Mutations in an antibody Fv modelled against ribosomal protein eL31

The binder covered a largely β-stranded surface of the large ribosomal subunit protein eL31 from Nanoarchaeota, together with an adjoining helix and the acidic C-terminus. Charged side chains lay among hydrophobic ones across this face. All structures and outcomes described here were computed predictions, and none was measured in a laboratory.

Target sequence: MPEETQLVQTENVQQNQQVQQTQENVEKKESIQEFHIKINIRKWILKTPLKRRAKKAAKIIREIIMKRYKSKNVLLSVRLNNYIWSRGIKKPPTKYNLKIIKKEDKIFVDIDE

Starting Fv: VH: EVKLLESGPGLVQPSQTLSLTCTVSGFSKTGYRDSWVRQPPGKGLEWIAAIKYNGEKLYNSALKSRLSINRDTSKSQVFLKMNSLQTEDTAIYFCTRREPGEKESYWGPGTMVTVSS VL: DIQMTQSPPSLSASLGDKVTITCQASQDIEMSLAWYQQKPGKAPRQLIRYVSNLQLGTPSRFSGSGSGRDFSFSISNVASEDIASYYCLQWLDGWTFGAGTKLEIK

The two are predicted to dock like this:
Amino acid sequence: MPEETQLVQTENVQQNQQVQQTQENVEKKESIQEFHIKINIRKWILKTPLKRRAKKAAKIIREIIMKRYKSKNVLLSVRLNNYIWSRGIKKPPTKYNLKIIKKEDKIFVDIDE
Amino acid sequence: EVKLLESGPGLVQPSQTLSLTCTVSGFSKTGYRDSWVRQPPGKGLEWIAAIKYNGEKLYNSALKSRLSINRDTSKSQVFLKMNSLQTEDTAIYFCTRREPGEKESYWGPGTMVTVSS
Amino acid sequence: DIQMTQSPPSLSASLGDKVTITCQASQDIEMSLAWYQQKPGKAPRQLIRYVSNLQLGTPSRFSGSGSGRDFSFSISNVASEDIASYYCLQWLDGWTFGAGTKLEIK
């Protein structure tokens, strides 16, 4: 189903292997997982009225992350929010390089520069 | 195998324009961030300019009026220009490159730039 | 602009000691905080990012903690190879290094 988002999992497998090794060496108190994903939300944005596009972009990103990582505790970083709104309400960016920092059920979503 | 190498003039006079080149070899990816960081002798690190993954440029606000960063992706080169040089601009200048998702950045060894009459 | 106040400017430690370096941001920077090591004559190397996430090749005796504005970096069991300068870096808005901490062994 290609019409919703385009997710590119270019490095997730390698990071998962490294995270697993790091978790085994840490005192198992609180493991942190770091992922990188690429998403394209253009199709959803084009179906959205101009005056709502930036708000919709933030909602779409949050929903993708909530579903992918099975958590409702998702916080978008100030940097990511600023990027989403950086071109005004009507013309948000549609392609994102995201850094996902997951600690237990808490997820912090940052833009990867 | 990835190597970064800065090249520049070494010694320059005040008021002149600095031109630095960073040449990257052994790197085949197309999405990356390039940055310049400097360090005056005996002092700390200062981030001065970057070209983000999407091509967007960012400059240290204190230096912005004097700075220009550019890249040539076909030659895998990154350039820094700084005009109106002053003696306080004397520093080692490093370039660094990072791709999205990469856990660590690549750094060059740095090049010394001395601004002196 | 975000200011980063790093403390102390220098440390002298014995082998096996635990040392702690602090950075305070002038505003809440969320988790946008990293720690760098720079050995004499070398380029800096990132040891930790997102406050506490150790990078590949960083020994487990290095750790980071904190949130918001206040952050700490610790080295347990200090070794001779830890002689270096250490810098925090924020990237919430622009990039700002702390002034650095020079670690020496007694």
């Amino acid at each position: 189903m290609p019409e919703e988002t385009q997710l590119v999992q270019t490095e997730n497998v390698q990071q998962n292997q490294q995270v697993q090794q790091t978790q085994e060496n840490v005192e198992k108190k609180e493991s942190i997982q770091e992922f990188h994903i690429k998403i394209n939300i253009r199709k959803w944005i084009l179906k959205t009225p101009l005056k709502r596009r930036a708000k919709k972009a933030a909602k779409i990103i949050r929903e993708i992350i909530m579903k992918r990582y099975k958590s409702k505790n998702v916080l978008l970083s100030v940097r990511l929010n600023n990027y989403i709104w950086s071109r005004g309400i009507k013309k948000p960016p549609t392609k994102y390089n995201l850094k996902i920092i997951k600690k237990e059920d808490k997820i912090f979503v940052d833009i990867d520069e | 195998e990835v190597k970064l190498l800065e090249s520049g003039p070494g010694l320059v006079q005040p008021s002149q324009t600095l031109s630095l080149t960073c040449t990257v070899s052994g790197f085949s990816k197309t999405g990356y961030r390039d940055s310049w960081v400097r360090q005056p002798p005996g002092k700390g690190l200062e981030w001065i300019a970057a070209i983000k993954y999407n091509g967007e440029k960012l400059y240290n606000s204190a230096l912005k009026s004097r700075l220009s960063i550019n890249r040539d992706t076909s030659k895998s080169q990154v350039f820094l220009k700084m005009n109106s040089l002053q003696t306080e601009d004397t520093a080692i200048y490093f370039c660094t490159r990072r791709e999205p998702g990469e856990k660590e950045s690549y750094w060059g060894p740095g090049t010394m730039v001395t601004v002196s009459s | 602009d975000i200011q980063m106040t790093q403390s102390p400017p220098s440390l002298s430690a014995s082998l096996g000691d635990k040392v702690t370096i602090t950075c305070q941001a002038s505003q809440d920077i969320e988790m946008s905080l990293a720690w760098y090591q720079q050995k004499p004559g070398k380029a800096p190397r990132q040891l930790i990012r997102y406050v506490s996430n150790l990078q590949l090749g960083t020994p487990s005796r290095f750790s980071g903690s904190g949130s918001g504005r206040d952050f700490s970096f610790s080295i347990s069991n200090v070794a001779s190879e830890d002689i270096a300068s250490y810098y925090c870096l924020q990237w919430l808005d622009g990039w700002t290094f702390g002034a650095g901490t020079k670690l020496e062994i007694k």

Numbering runs sequentially along each chain rather than by an antibody scheme. Binder residues are marked heavy or light, and all others belong to the target. Each mutant was compared with the best design so far, called the working design.

1. For light tryptophan 91 to tyrosine, leucine 92 to tyrosine and tryptophan 95 to lysine, the model predicted severely impaired binding. Light Trp91 and Leu92 had packed against Arg79 on the helix, the former also making a backbone hydrogen bond. The mutant had no reliable pose, so disruption of this patch was only a plausible explanation.

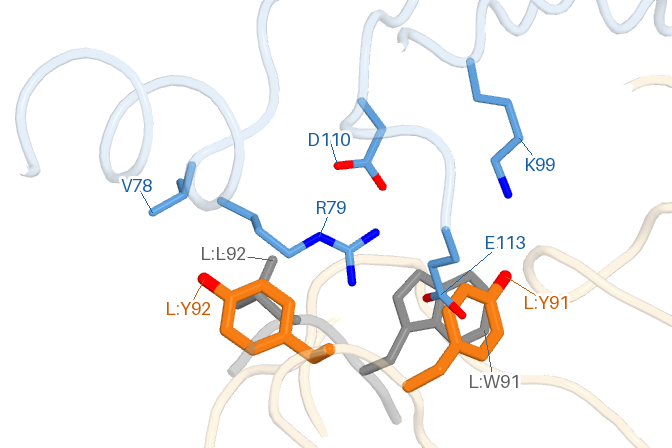
Light tryptophan 91 and leucine 92, each to tyrosine, near Val78, Arg79 and Asp110, with old side chains gray, new ones orange and target residues blue. Each close-up shows one of several predicted models, with close polar atoms joined by dashes; the description keeps to bonds found in a majority of the models.

2. Heavy tyrosine 53 to glutamate, heavy glycine 101 to histidine and light tryptophan 95 to tyrosine were predicted, in short, to be far worse. Heavy His101 hydrogen-bonded to His36 and Asp112, but heavy Glu53 surrendered the tyrosine's packing and hydrogen bond at the C-terminus and probably repelled Glu113. The pose shifted, breaking the salt bridge from heavy Arg98 to Asp112.

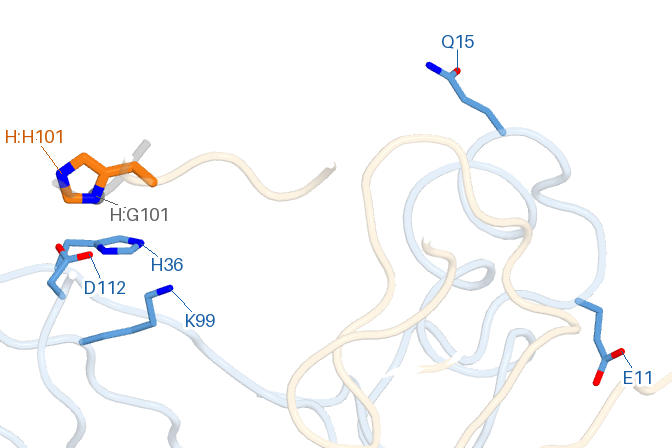
Heavy glycine 101 to histidine, with His36, Lys99 and Asp112.

3. Heavy arginine 33 to phenylalanine with tyrosine 53 to arginine registered as a large predicted regression. Although an arginine might have suited the acidic terminus, neither new residue made steady contact. The binder moved, and heavy Pro100 lost its packing on His36 and Asn97.

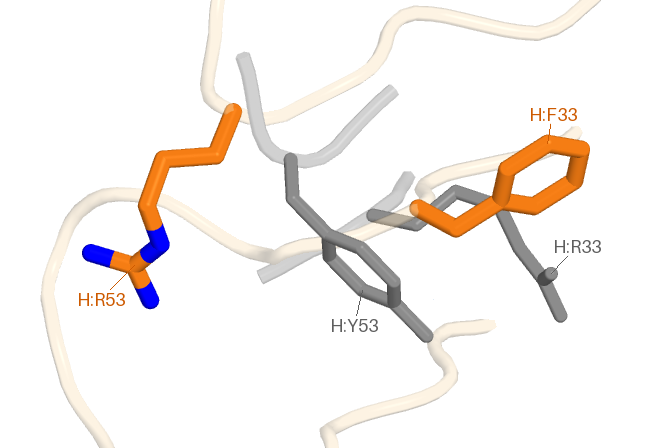
Heavy tyrosine 53 to arginine and arginine 33 to phenylalanine, with the old binder laid onto the new pose and no target residue close enough to draw.

4. The mutant carrying light arginine 49 to tryptophan and serine 52 to alanine looked, in the model, like a much poorer binder. Light Arg49, a framework residue, had formed a salt bridge with Glu34, whereas light Ser52 had only grazed Ile32. No dependable pose emerged, perhaps because a bulky, neutral ring could not replace that charge pair.

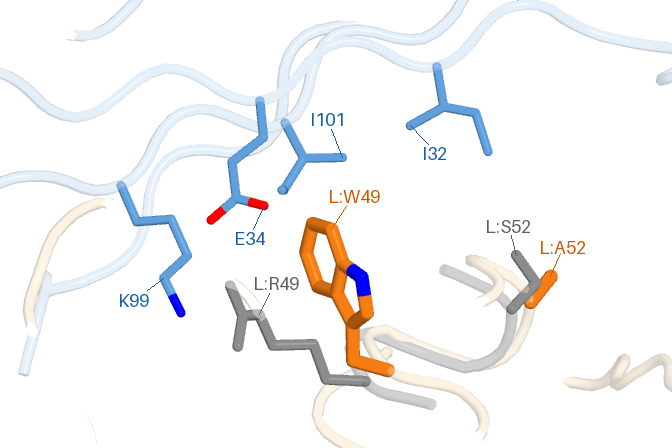
Light arginine 49 to tryptophan and serine 52 to alanine, with Ile32, Glu34 and Lys99.

5. With heavy glycine 101 to aspartate, light tyrosine 50 to histidine and light leucine 92 to isoleucine, predicted binding fell sharply. Heavy Gly101 had bonded to Asp112 through its backbone, and light Tyr50 had lain across Lys99, Ile101 and Asp110, hydrogen-bonding to the last. The complex could not be placed with confidence. An added acid near Asp112 and a smaller ring on the strands were both possible causes.

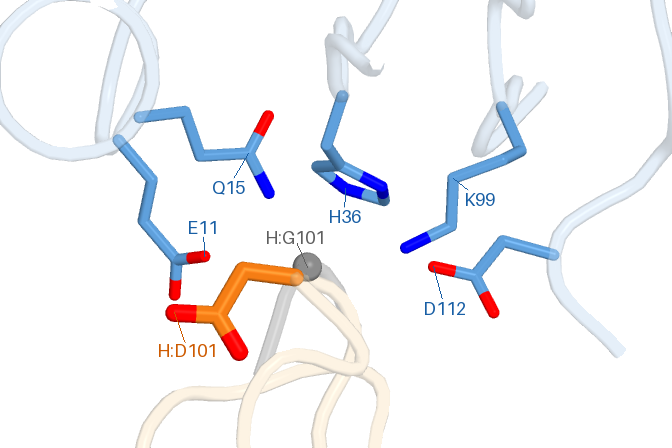
Heavy glycine 101 to aspartate, laid onto the earlier pose, with His36, Lys99 and Asp112.

6. The computed verdict on heavy tyrosine 53 to histidine and asparagine 54 to serine was, in a word, worse. Neither made steady contact, so the tyrosine's hold on Asp112 and Glu113 disappeared, along with the asparagine's glancing touch on Tyr83. Light Ser32 and Leu92 gained hydrogen bonds to Arg79 in the shifted pose, which apparently did not compensate.

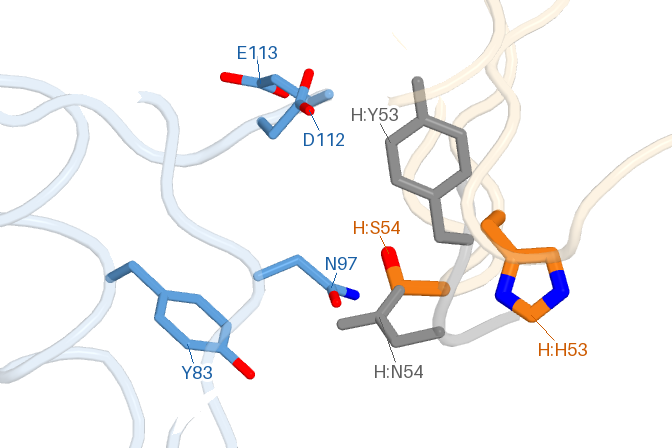
Heavy tyrosine 53 to histidine and asparagine 54 to serine, with Tyr83, Asp112 and Glu113.

7. Heavy tyrosine 53 to glutamate, heavy arginine 98 to alanine and light arginine 49 to lysine marked a steep predicted decline. No credible pose was found. The alanine could not form the salt bridge to Asp112, and the glutamate added acid to an acidic region, so the conservative lysine near Glu34 could not be judged separately.

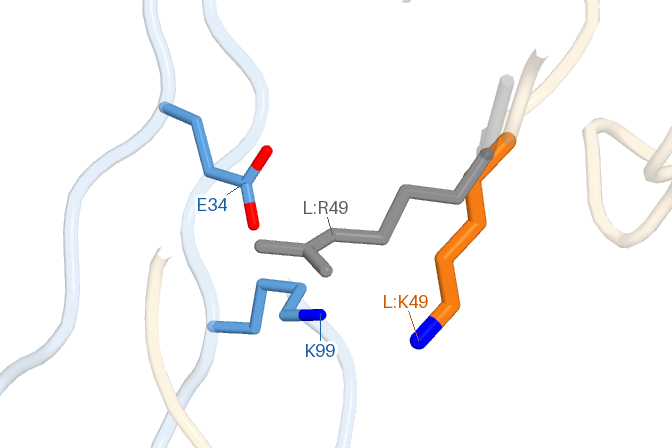
Light arginine 49 to lysine, with Glu34 and Lys99.

8. The mutant with heavy arginine 33 to phenylalanine and asparagine 54 to glycine was modelled as a weaker binder. The original residues had only brushed Glu113 and Tyr83, respectively, so their direct contacts explained little. The pose nevertheless shifted, costing heavy Pro100 its packing on Asn97 and light Leu92 its packing on Arg79.

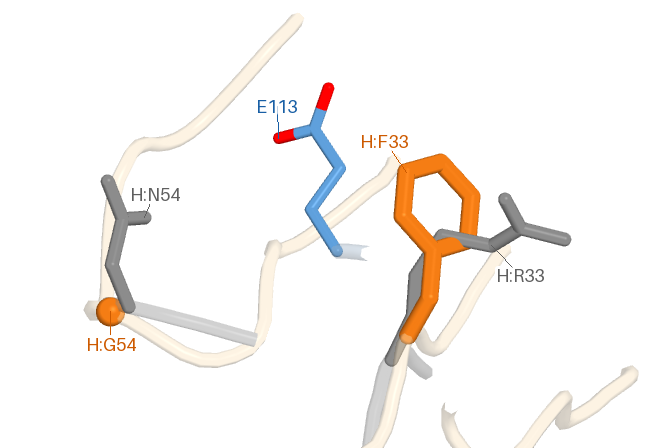
Heavy arginine 33 to phenylalanine and asparagine 54 to glycine, with Glu113 and the old binder laid onto the new pose.

9. For light tyrosine 50 to histidine, asparagine 53 to arginine and tryptophan 91 to tyrosine, the model reported greatly impaired binding. Light Asn53 had packed on Ile32 and hydrogen-bonded to Glu34, while the aromatic residues had covered the strands and Arg79. Altering these sites together left no trustworthy pose, and the loss could not be traced to any one.

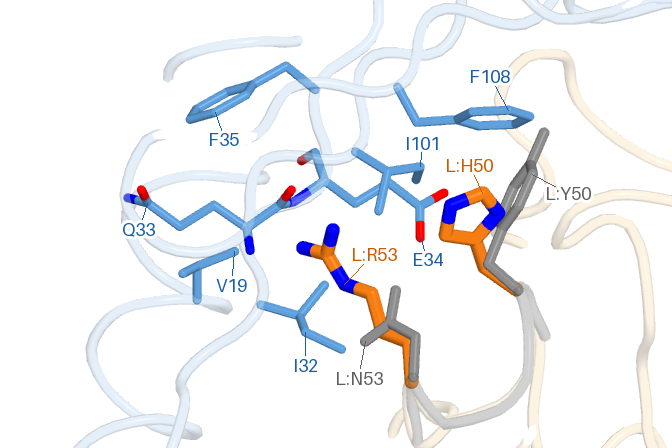
Light tyrosine 50 to histidine and asparagine 53 to arginine, laid onto the earlier pose, with Ile32, Glu34, Ile101 and Phe108.

10. Heavy asparagine 54 to arginine and light serine 52 to lysine came out far worse in the prediction. Both original residues had sat at the rim, scarcely reaching Tyr83 and Ile32, yet the mutant had no convincing pose. Such slight contacts did not account for the result, though long, charged side chains may have fitted poorly there.

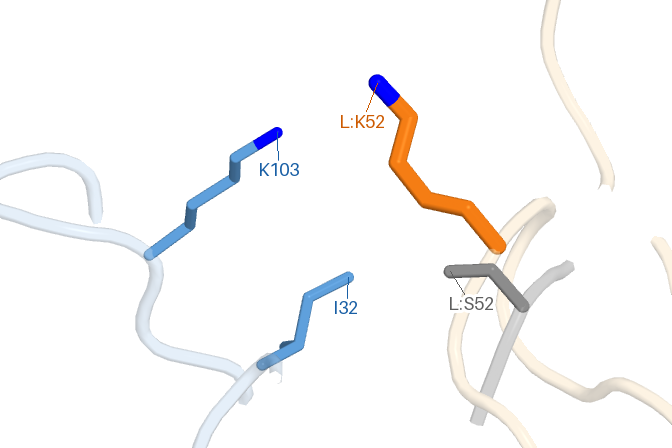
Light serine 52 to lysine, with Ile32 and Lys103.

11. Heavy proline 100 to isoleucine, heavy lysine 103 to threonine and light glutamate 30 to glutamine registered as a predicted improvement, and became the working design. The proline had packed on His36 and Asn97; in a shifted pose, the branched isoleucine reached Asn97, Asp112 and Glu113. Heavy Thr103 only skimmed Glu34 and His36. Light Gln30 kept the glutamate's packing on Ser77, Val78 and Phe108 and its hydrogen bond to the Val78 backbone, without placing a charge against hydrophobic groups. Either change in chemistry may have helped, though none was tested alone. Light Asn53 lost its hydrogen bond to Glu34, and heavy Arg98 no longer made steady contact.

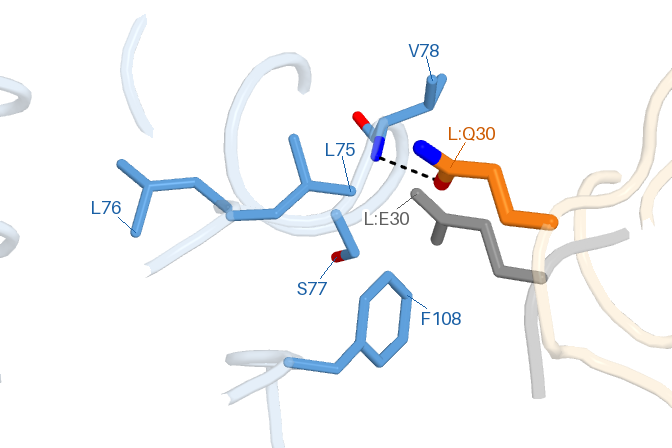
Light glutamate 30 to glutamine, with Ser77, Val78 and Phe108.

12. The mutant combining heavy lysine 29 to arginine, light tyrosine 50 to phenylalanine and light leucine 92 to asparagine looked like a far weaker binder in the model. Heavy Lys29 had made no steady contact. Phenylalanine lacked the hydroxyl that could bond to Asp110, and asparagine replaced a nonpolar group on Arg79, but without a reliable pose these remained conjectures.

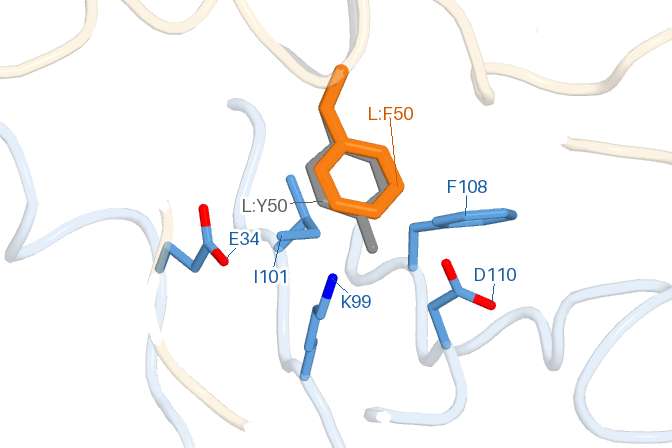
Light tyrosine 50 to phenylalanine, laid onto the earlier pose, with Lys99, Ile101, Phe108 and Asp110.

13. Heavy lysine 52 to arginine, heavy tyrosine 53 to histidine and light leucine 54 to proline left predicted binding essentially unaltered. Heavy Arg52 preserved the lysine's salt bridge to Glu113, although it approached the like-charged Arg79. Heavy His53 packed on Glu113 as the tyrosine had, and light Pro54 made no steady contact. The histidine may have been tolerated here, unlike in mutant 6, because the tyrosine no longer bonded to Asp112. The working design was retained.

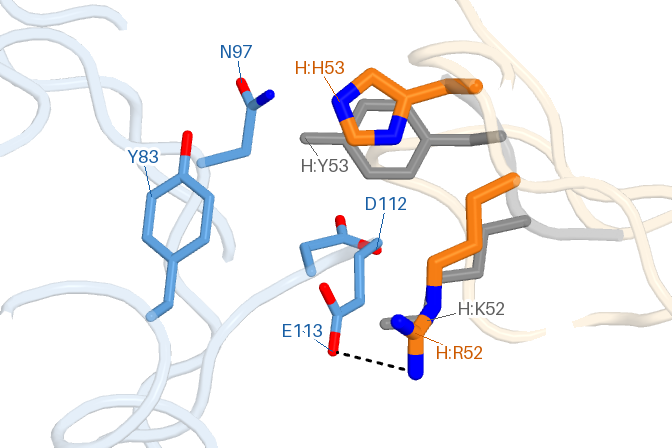
Heavy tyrosine 53 to histidine and lysine 52 to arginine, with Asp112 and Glu113.

14. The forecast for heavy arginine 33 to serine, light tyrosine 50 to tryptophan and light leucine 92 to valine was, briefly, much worse. Light Trp50 still covered the strands but hydrogen-bonded to Glu34 instead of Asp110. Light Val92 packed on Val78 rather than Arg79, and heavy Ser33 remained marginal. The larger ring may have driven the accompanying shift, which removed the packing of light Gln30 on Val78 and light Arg49 on Glu34.

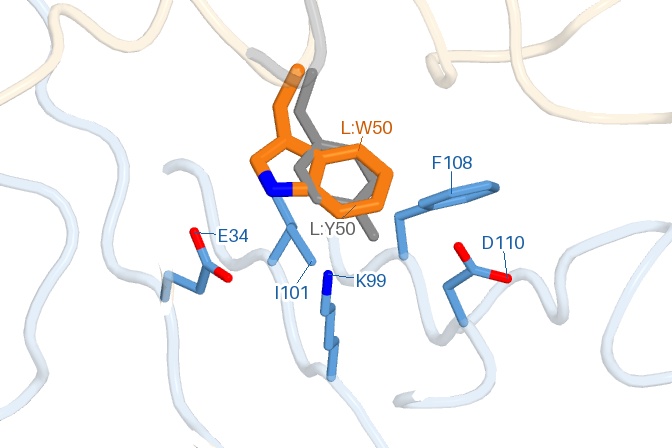
Light tyrosine 50 to tryptophan, with Glu34, Lys99, Phe108 and Asp110, and the old binder laid onto the new pose.

15. Light methionine 31 to tryptophan with tyrosine 50 to aspartate amounted to a large predicted regression. Light Trp31 kept Phe108 but exchanged Lys103 for Ser77. Light Asp50 gained a salt bridge to Lys99, yet lay near the acidic Glu34 and lost the contacts with Phe108 and Asp110. The pose shifted, and light Gln30 lost its packing on Ser77 and Val78. The new charge pair seemed a poor substitute for broad aromatic coverage.

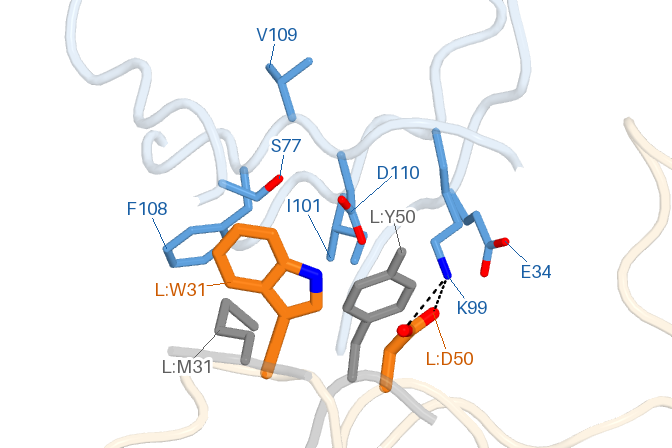
Light tyrosine 50 to aspartate and methionine 31 to tryptophan, with Glu34, Ser77, Lys99 and Phe108.

16. The mutant bearing heavy arginine 98 to lysine and light leucine 92 to alanine was modelled as a better binder, and became the working design. Heavy Lys98 restored the salt bridge to Asp112, despite lying near Lys99. Light Ala92 traded the leucine's packing on Arg79 for packing on Val78 and a backbone-to-backbone hydrogen bond with Arg79, suggesting that a small side chain let the loop settle against the helix. Light Gln30 also gained Leu75 and the Leu76 backbone, and heavy Arg33 packed on Glu113. The share of each mutation was unresolved.

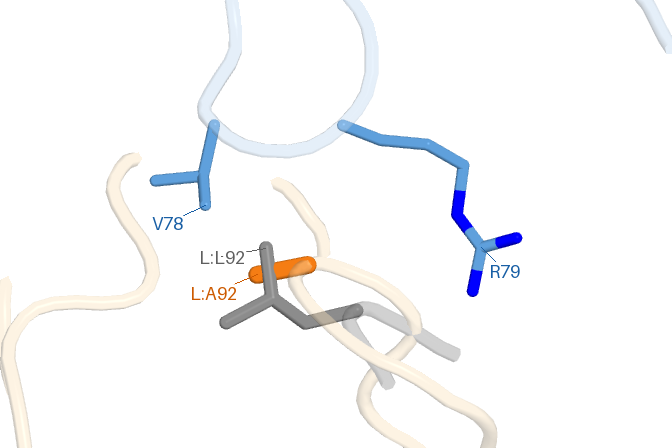
Light leucine 92 to alanine, with Val78 and Arg79.

The best design overall combined mutants 11 and 16, carrying heavy Lys98, Ile100 and Thr103 with light Gln30 and Ala92. It was predicted to bind better than the starting Fv, with a confidently modelled interface.

Final Fv: VH: EVKLLESGPGLVQPSQTLSLTCTVSGFSKTGYRDSWVRQPPGKGLEWIAAIKYNGEKLYNSALKSRLSINRDTSKSQVFLKMNSLQTEDTAIYFCTRKEIGETESYWGPGTMVTVSS VL: DIQMTQSPPSLSASLGDKVTITCQASQDIQMSLAWYQQKPGKAPRQLIRYVSNLQLGTPSRFSGSGSGRDFSFSISNVASEDIASYYCLQWADGWTFGAGTKLEIK

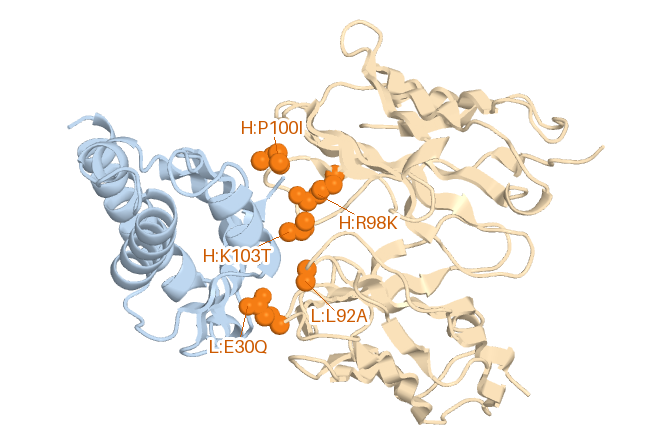
The final complex, with the target pale blue, the binder pale orange and side chains that differ from the start as orange spheres.

Because mutations always came in groups, preferences at single positions remained inferences. On the strands, the predictions favored light Tyr50, whose ring covered Lys99, Ile101 and Phe108 while it hydrogen-bonded to Asp110; every mutant that replaced it fared far worse. Beside it, they favored a positive light Arg49 for Glu34 and a flexible, nonpolar light Met31 on Phe108. Around the helix, they favored the large ring of light Trp91 on Arg79, a small light Ala92 and a neutral, polar light Gln30 bonding to the target backbone. At Asp112 and Glu113, they favored basic side chains at heavy positions 52 and 98, a branched heavy Ile100, a ring at heavy position 53 and retention of heavy Gly101. They disfavored added acids near the C-terminus, substitutions for light Tyr50 or Trp91, and long, charged side chains at heavy position 54 and light position 52 together.